# Substitutions at the interface between a minibinder and a Nannocystis DUF3291 domain-containing protein

The surface covered by the binder is a largely greasy patch with charged edges. Its floor is a strand region carrying I47, F107 and Y109, with acidic E45 beside them. A helix borders it, contributing R82, V85 and V86 at one end and M93, M94 and F97 at the other. A nearby loop adds M50 and acidic D56. The target is a DUF3291 domain-containing protein from Nannocystis.

Target sequence: MPTRAIFSILSLLVACGSQDSDSTTTNAEEPSVAELAACDEHDLEVIPFMGPAFDDNGALLAPLPVPHIVATTAGWHTPENRDAVVSHNTPPMMDVFTHDGLLGASFAYSEACGSGRTVTLWRDEAARKKFVFGEVHSAAIRNGLKYTSGWETTHWTESTATEPPSWDAVKVRLATVRRE

The binder is a 75-residue minibinder that lays two helices across this patch.

Starting design: MAARSPIIFLILFFLDMIAQGDSSPGPDFKRKAKRQLERLLEKYADDNPDVKEFLKDFDVDSRDDVEELKERVRR

Modelled complex:
């Protein structure tokens, strides 16, 4: 199930037709997403939610509408790609906050693992898709995906909760889409 | 360079976003991004006294101050 609805410092989701979909000989030194995800993010630093549903401290202003869409991405990079990851993720990260229908976004980074993570909350699927398939996000994928060692993404409709998910819950949910 | 930490990555990331101005998400985003940068800098300064001293007079809207901060966190 492709999930493409992510504002992220890792907005490097592969859309349909990835240019590096090579099913022939694999590079033996290239880690799988499962191997990348095994790294202990003991130093994970979280930026609180920002966006129209949240105050300046990341506290929710009013219960979230139900249903709403939750989207999350994790991605990994090697140390030598760190600066490129910063530069290629800045435009989509700024762009997401211009989108009508965004409720909020939170992101996190681990230096120990070279991993970045996002959670975005959307009023509906149409708003999420407009960001994901918009030109800014698409350009970030085209130009920056080669600096990424691996990534995972998912989204779902939250039908009952009126608060954002915890980062623990997000990581658990994201791990369920792992296919190798 | 100072001890590598995720806070350095995030400081550089927010400095990039703030430097691009408020043209595309606007002044409300810029204010919130500055608030997050302040939190990150406070955490960084706890472990980096030379940066803590520099931050007493730091002006995020000063290009010279921003470039100096980038140099200090990249050490």
């Amino acid at each position: 199930m492709p999930t493409r609805a992510i504002f992220s410092i890792l907005s490097l989701l592969v859309a349909c037709g990835s240019q590096d979909s090579d099913s022939t000989t694999t590079n033996a030194e290239e880690p799988s997403v499962a191997e990348l995800a095994a790294c202990d993010e003991h130093d994970l630093e979280v930026i609180p939610f920002m966006g129209p549903a949240f105050d300046d401290n990341g506290a929710l202003l009013a219960p979230l509408p139900v249903p709403h869409i939750v989207a999350t991405t994790a991605g990994w990079h090697t140390p030598e790609n760190r600066d490129a990851v910063v530069s290629h993720n800045t435009p989509p990260m700024m762009d997401v906050f211009t989108h009508d229908g965004l409720l909020g976004a939170s992101f996190a980074y681990s230096e120990a693992c070279g991993s970045g993570r996002t959670v975005t909350l959307w009023r509906d699927e149409a708003a999420r898709k407009k960001f994901v398939f918009g030109e800014v996000h698409s350009a970030a994928i085209r130009n920056g995906l080669k600096y990424t060692s691996g990534w995972e993404t998912t989204h779902w409709t939250e039908s009952t909760a009126t608060e954002p998910p915890s980062w623990d819950a997000v990581k658990v949910r994201l791990a369920t889409v792992r296919r190798e | 360079m100072a001890a590598r930490s995720p806070i350095i990555f995030l400081i550089l990331f927010f400095l990039d976003m703030i430097a691009q101005g408020d043209s595309s998400p606007g002044p409300d985003f810029k204010r919130k991004a500055k608030r997050q940068l302040e939190r990150l800098l406070e955490k960084y300064a706890d472990d980096n006294p030379d940066v803590k001293e520099f931050l007493k007079d730091f002006d995020v809207d000063s290009r010279d101050d921003v470039e100096e901060l980038k140099e200090r966190v990249r050490r």

Structures and outcomes alike were computed, not measured: each verdict is a model's judgment of the interface, and no assay was run. Each round was compared with the working design, meaning the best one found up to that point.

## 1. I7A and F13Q

Both substitutions fell on the binder's first helix. I7 lay against the target's E45, while F13 packed among N89, T90, M93 and F107. In the computational screen, the pair was predicted to strengthen binding by a large margin, and both changes were carried forward. A7 made no steady contact. Q13 still touched M93, reached V86, and hydrogen-bonded through its side chain to T90 and to the backbone of V86. A polar side chain may suit the polar groups near this spot better than phenylalanine did, although the two changes were not separated.

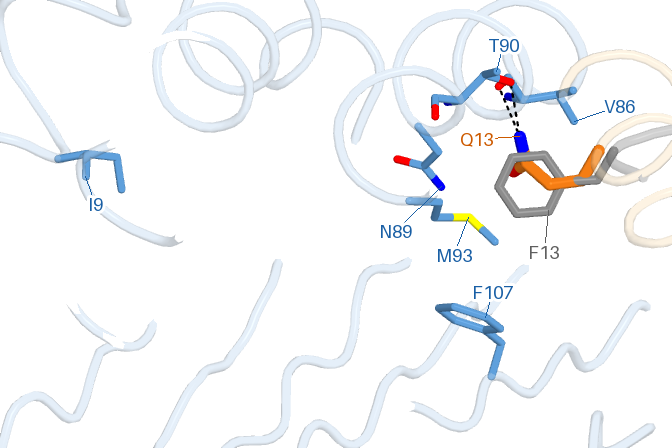
Close-up of F13Q, with the old side chain in gray, the new one in orange and target residues including V86, N89, T90, M93 and F107 in blue. Throughout, dashed lines are the polar contacts of just the one model drawn; the text counts only contacts that most of the models share.

## 2. Q20I and A33R

Q20, near the end of the first helix, packed on the target's M94. A33, on the second helix, only grazed M50. The predicted grip of the double variant on the target loosened greatly, and the working design was kept. No dependable pose came out of the modelling, so the new contacts cannot be read. One possible reason is that arginine was too bulky for a place where alanine sat close to M50, but the pair leaves the blame unassigned.

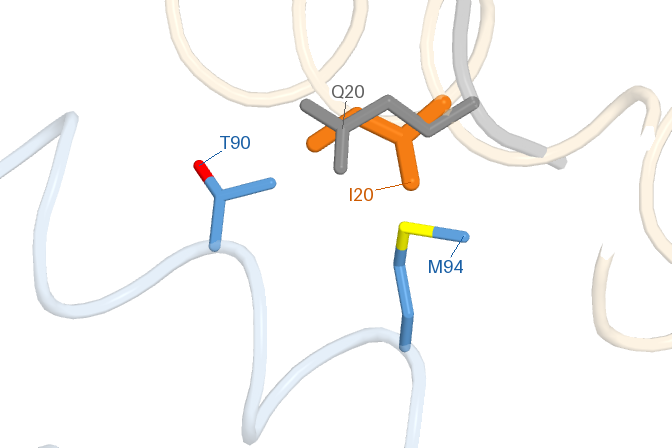
Close-up of Q20I with the target's T90 and M94.

## 3. S5E and L40M

S5, in the loop before the first helix, lay at the margin of the target's E111. L40, on the second helix, packed on E45 and I47. Carrying S5E and L40M, the binder was predicted to be impaired in binding relative to the working design, which stayed in place. E5 sat near both D43 and E111, and M40 kept I47 but lost E45. Nearby, the binder's R4 lost its contacts with R82 and E111. Placing a negative charge beside two acidic residues probably did not help, though L40M may have contributed.

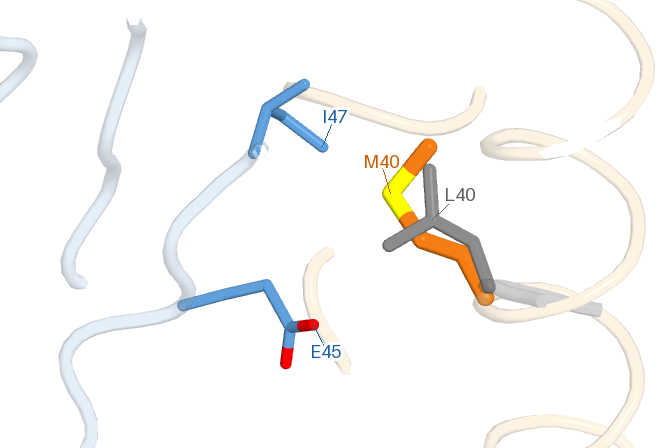
Close-up of L40M with the target's E45 and I47.

## 4. P25M and K32Q

P25, in the loop between the binder's helices, packed on the target's M94, F97 and T98. K32, on the second helix, hovered near M50, G51, F54 and D56 without settling on any of them. For the mutant P25M plus K32Q, the predicted classification was affinity-enhancing, and both substitutions joined the working design. M25 held M94 and F97 but not T98. Q32 packed on M50 and D56, and its side chain hydrogen-bonded to the backbone of G51 and F54. Those new polar contacts with the loop are a likely source of the gain, but P25M cannot be excluded. Q13 lost its hydrogen bonds in this model, so they were evidently not essential to the improvement.

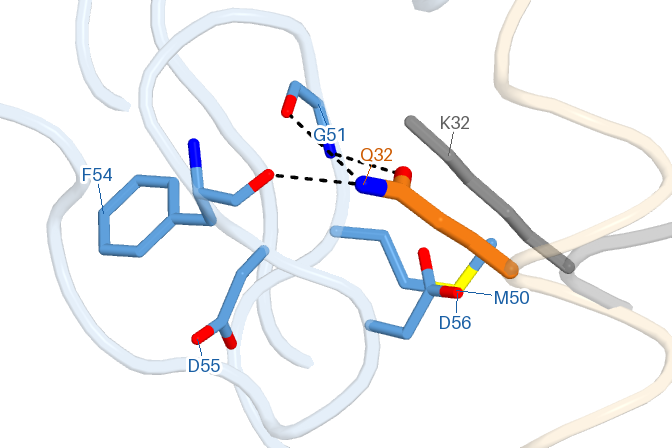
Close-up of K32Q with the target's M50, G51, F54, D55 and D56.

## 5. R4K and F29L

In the working design, R4 sat in the loop before the first helix, forming a salt bridge with the target's E111 while lying close to like-charged R82. F29, on the second helix, packed on M50 and F97. The predicted outcome for R4K with F29L was a loss of affinity, and neither was kept. K4 still packed on E111, but without the salt bridge. L29 held F97 and let go of M50, while M25 lost both M94 and F97. The smaller, non-aromatic leucine may have filled this greasy corner less well.

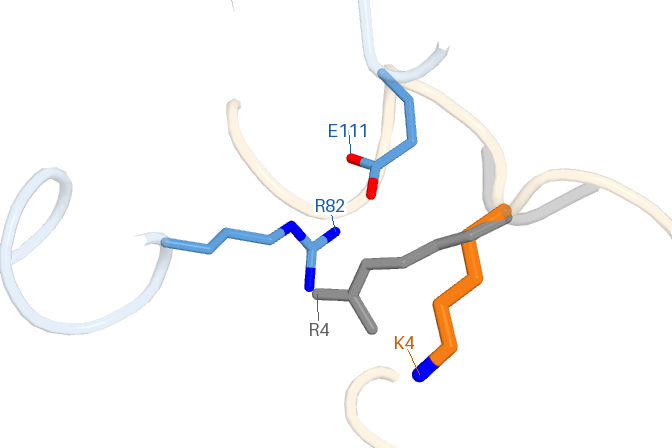
Close-up of R4K, from the variant also carrying F29L, with the target's R82 and E111.

## 6. R4K and S62N

R4K was tried again, this time with S62N. R4 had the same contacts with R82 and E111 as before, and S62, in a loop, had no steady contact with the target. Following these substitutions, predicted binding was essentially unaltered, and the working design did not change. K4 again kept its packing on E111 without the salt bridge, and N62 touched nothing steadily. Since lysine preserves the positive charge, the swap was probably close to neutral. That in turn makes F29L the likelier cause of the loss in round 5.

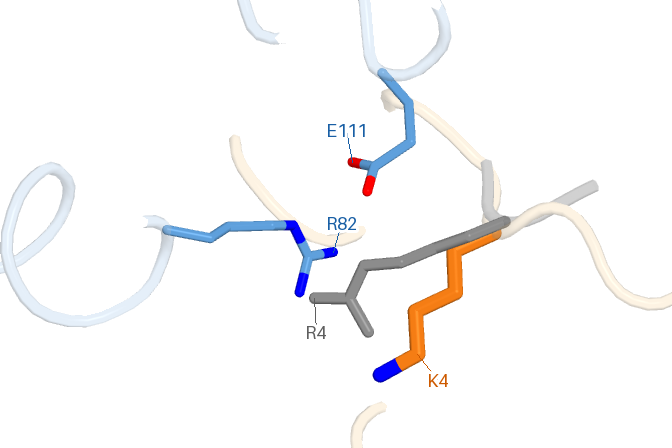
Close-up of R4K, from the variant also carrying S62N, with the target's R82 and E111.

## 7. R4K and D16N

R4K now came with D16N. R4 bridged to E111 near R82, and D16, on the first helix, skimmed T90 and M94. The pair was predicted to leave binding about unchanged, so neither substitution was adopted. N16 packed on T90 and hydrogen-bonded to it, and Q13 regained its hydrogen bonds to T90 and the V86 backbone. Q36, however, lost its hydrogen bond to the backbone of D56. These shifts may have offset one another; the contacts alone do not settle it.

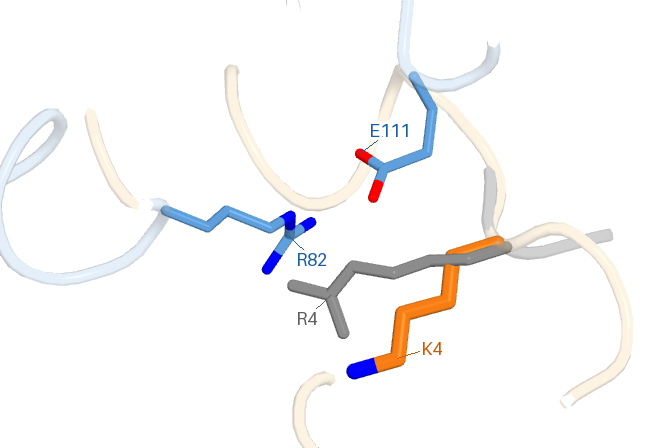
Close-up of R4K, from the variant also carrying D16N, with the target's R82 and E111.

## 8. L10R and A33K

L10 occupied the middle of the first helix's contact face, packed on the target's E45, I47 and Y109. A33 again lay at the edge of M50. The variant's predicted grip loosened greatly, and the working design was retained. R10 packed only on I47, K33 remained marginal, and R4 lost its contacts with R82 and E111. A charged side chain is probably costly on this mostly nonpolar ground, even with acidic E45 nearby, though A33K was changed at the same time.

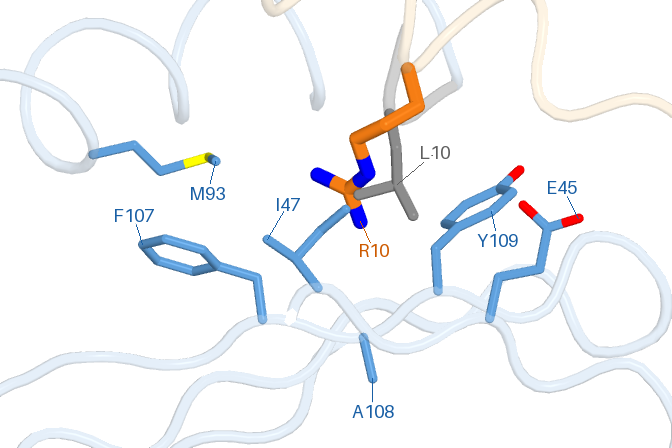
Close-up of L10R with target residues including E45, I47, F107 and Y109.

## 9. L10D and Q36D

L10 was replaced again, together with Q36 on the second helix. Q36 packed on the target's I47, P48 and M50, and its side chain hydrogen-bonded to the backbone of D56. With L10D and Q36D, the binder was predicted to be severely impaired in binding relative to the working design, which was kept. The model gave no trustworthy placement, so no new contacts can be described. Both substitutions brought negative charge close to acidic target residues, E45 and D56, which offers a plausible reason for the failure.

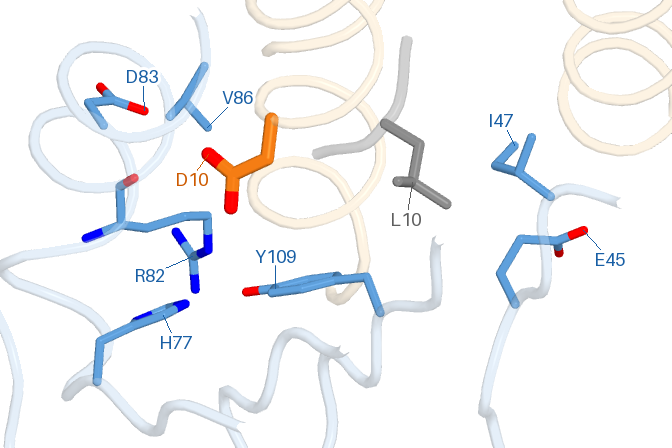
Close-up of L10D, laid onto the earlier design's pose, with target residues including E45, I47, V86 and Y109.

## 10. R4D and L10Y

This round reversed the charge at R4, the partner of E111, and put an aromatic residue in place of L10, which packed on E45, I47 and Y109. For the mutant R4D plus L10Y, the predicted classification was affinity-neutral, and the working design stood. D4 now sat near like-charged E111. Y10 kept all of leucine's contacts, added F107 and A108, and hydrogen-bonded through its side chain to the backbone of A108 and Y109. The broader reach of tyrosine may have paid for the unfavorable charge at position 4, but neither effect was isolated.

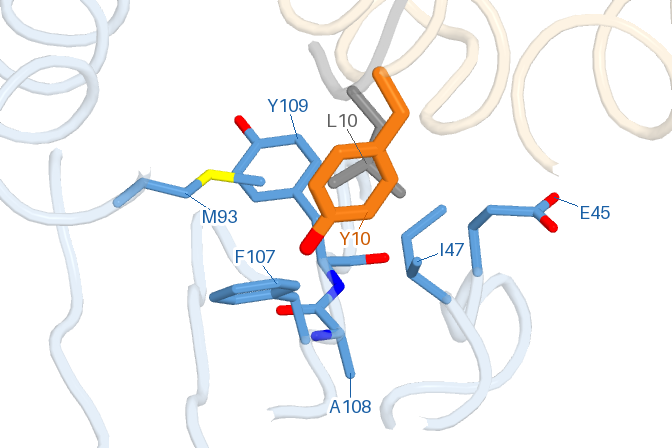
Close-up of L10Y with target residues including E45, I47, F107, A108 and Y109.

## 11. M17T and M25L

M17, on the first helix, packed on the target's M93 and M94, and M25, in the connecting loop, on M94 and F97. The predicted outcome for M17T with M25L was a large loss of affinity, and both were dropped. T17 kept only M94, and L25 merely grazed that residue. Two long, flexible nonpolar side chains had been exchanged for shorter ones, so lost greasy contact is the probable reason. The share owed to each is unknown.

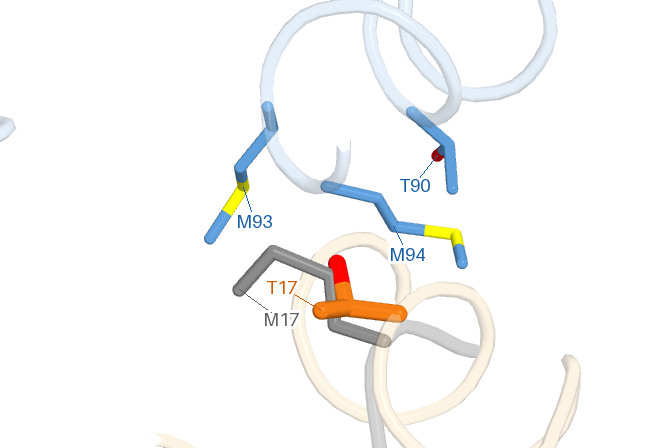
Close-up of M17T with the target's T90, M93 and M94.

## 12. L10I and M17A

L10, on E45, I47 and Y109, and M17, on M93 and M94, were both exchanged for other nonpolar residues. Following L10I and M17A, predicted binding was greatly reduced, and the working design remained. I10 packed on I47, V86 and Y109, A17 held only M94, and the whole binder shifted in its pose. The small alanine probably left part of the methionine surface uncovered, but the shift prevents a clean assignment.

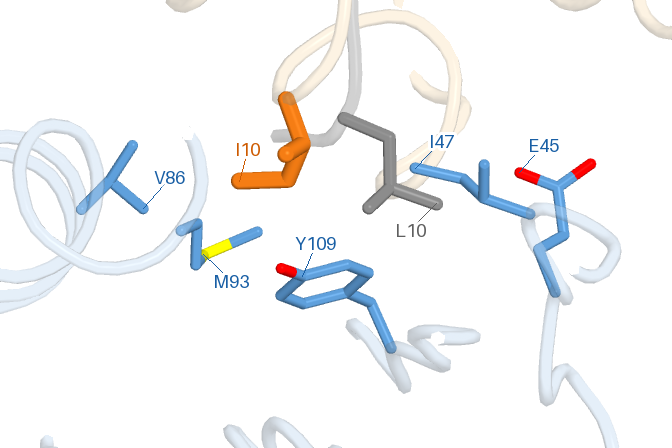
Close-up of L10I with target residues including E45, I47, V86 and Y109.

## 13. F14T and L40E

F14, on the first helix, packed on the target's I47 and M50, while L40, on the second, packed on E45 and I47. The two substitutions were predicted to weaken binding severely, and neither was kept. The modelled pose was too uncertain to show what T14 or E40 touched. Both changes removed nonpolar bulk around I47, and E40 would also have brought a negative charge toward E45, so a loss is chemically reasonable.

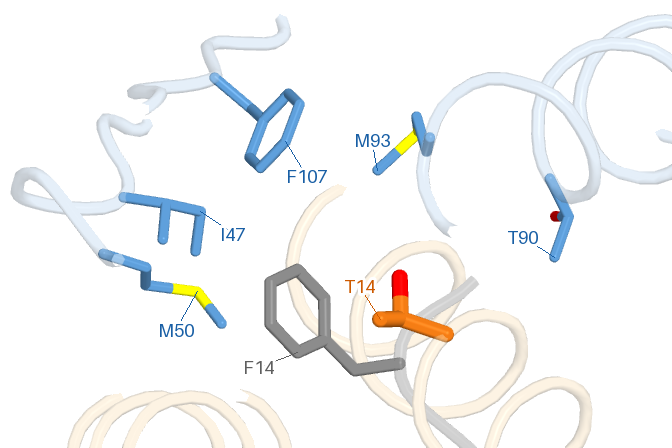
Close-up of F14T, laid onto the earlier design's pose, with target residues including I47, M50 and F107.

## 14. Q32S and Q36M

Both positions lie on the second helix. Q32 packed on the target's M50 and D56 and hydrogen-bonded to the backbone of G51 and F54; Q36 packed on I47, P48 and M50 and hydrogen-bonded to the backbone of D56. The variant's predicted grip loosened, and the working design was unchanged. S32 only skimmed M50 and D56, whereas M36 kept its packing but lost its hydrogen bond. Serine was probably too short to hold the loop as glutamine had, with Q36M a possible contributor.

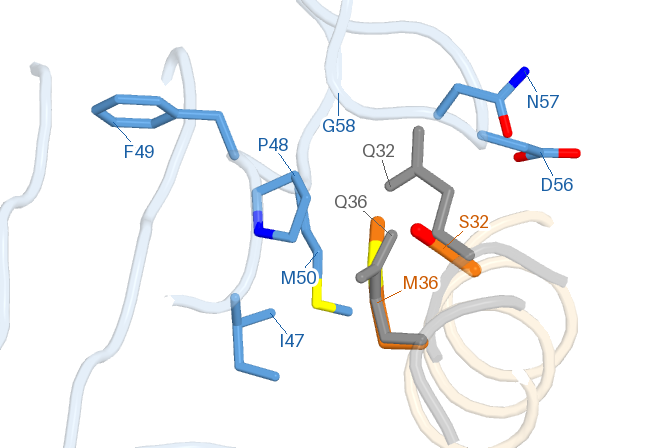
Close-up of Q32S and Q36M with target residues including I47, P48, M50 and D56.

## 15. M25F and R31M

M25 packed on the target's M94 and F97, and R31, on the second helix, formed a salt bridge with D56. Carrying M25F and R31M, the binder was predicted to be impaired in binding relative to the working design, so neither was adopted. F25 touched M94 and T98 but lost F97. M31 still packed on D56, without the salt bridge. Removing a positive charge that faced an acidic residue is a likely cost, though M25F may have added to it.

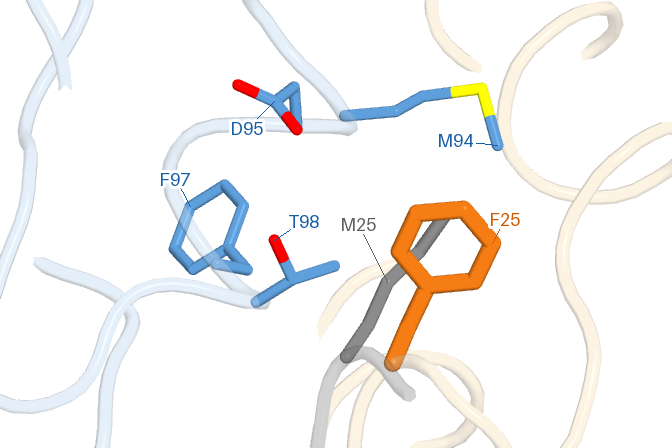
Close-up of M25F with the target's M94, D95, F97 and T98.

## Final design and what this target favors

The overall best was the working design from round 4, carrying I7A, F13Q, P25M and K32Q. It was predicted to bind far better than the starting design.

Final design: MAARSPAIFLILQFLDMIAQGDSSMGPDFKRQAKRQLERLLEKYADDNPDVKEFLKDFDVDSRDDVEELKERVRR

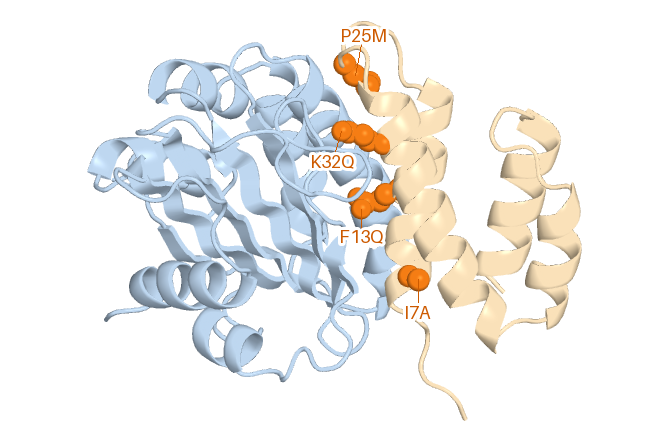
The whole final complex, with the target in pale blue, the binder in pale orange and the side chains that differ from the start as orange spheres.

The predictions favor a nonpolar core flanked by selective polar contacts. On the first helix, position 10 faces E45, I47 and Y109. Leucine served there and tyrosine was tolerated, while the variants with arginine, aspartate or isoleucine all fared much worse, each alongside a second change. F14 and M17 appear to need nonpolar bulk against I47, M50 and the methionines M93 and M94. At position 13, glutamine belonged to a much improved pair.

In the connecting loop, methionine at position 25 suited M94 and F97; leucine and phenylalanine appeared only in weaker pairs. On the second helix, F29 is best left aromatic and L40 nonpolar. Glutamine at position 32 is favored for reaching the loop at G51 and F54, and R31 for facing D56. Q36 is worth keeping, although its hydrogen bond was lost in round 7 without a predicted penalty.

Position 4 is more forgiving: lysine was close to neutral, and even aspartate was tolerated alongside L10Y. The main things to avoid are added negative charge near D43, E45, D56 or E111, charged side chains at position 10, and shortened side chains over the methionines. Larger charged residues at A33 also look risky, though they were never tested alone.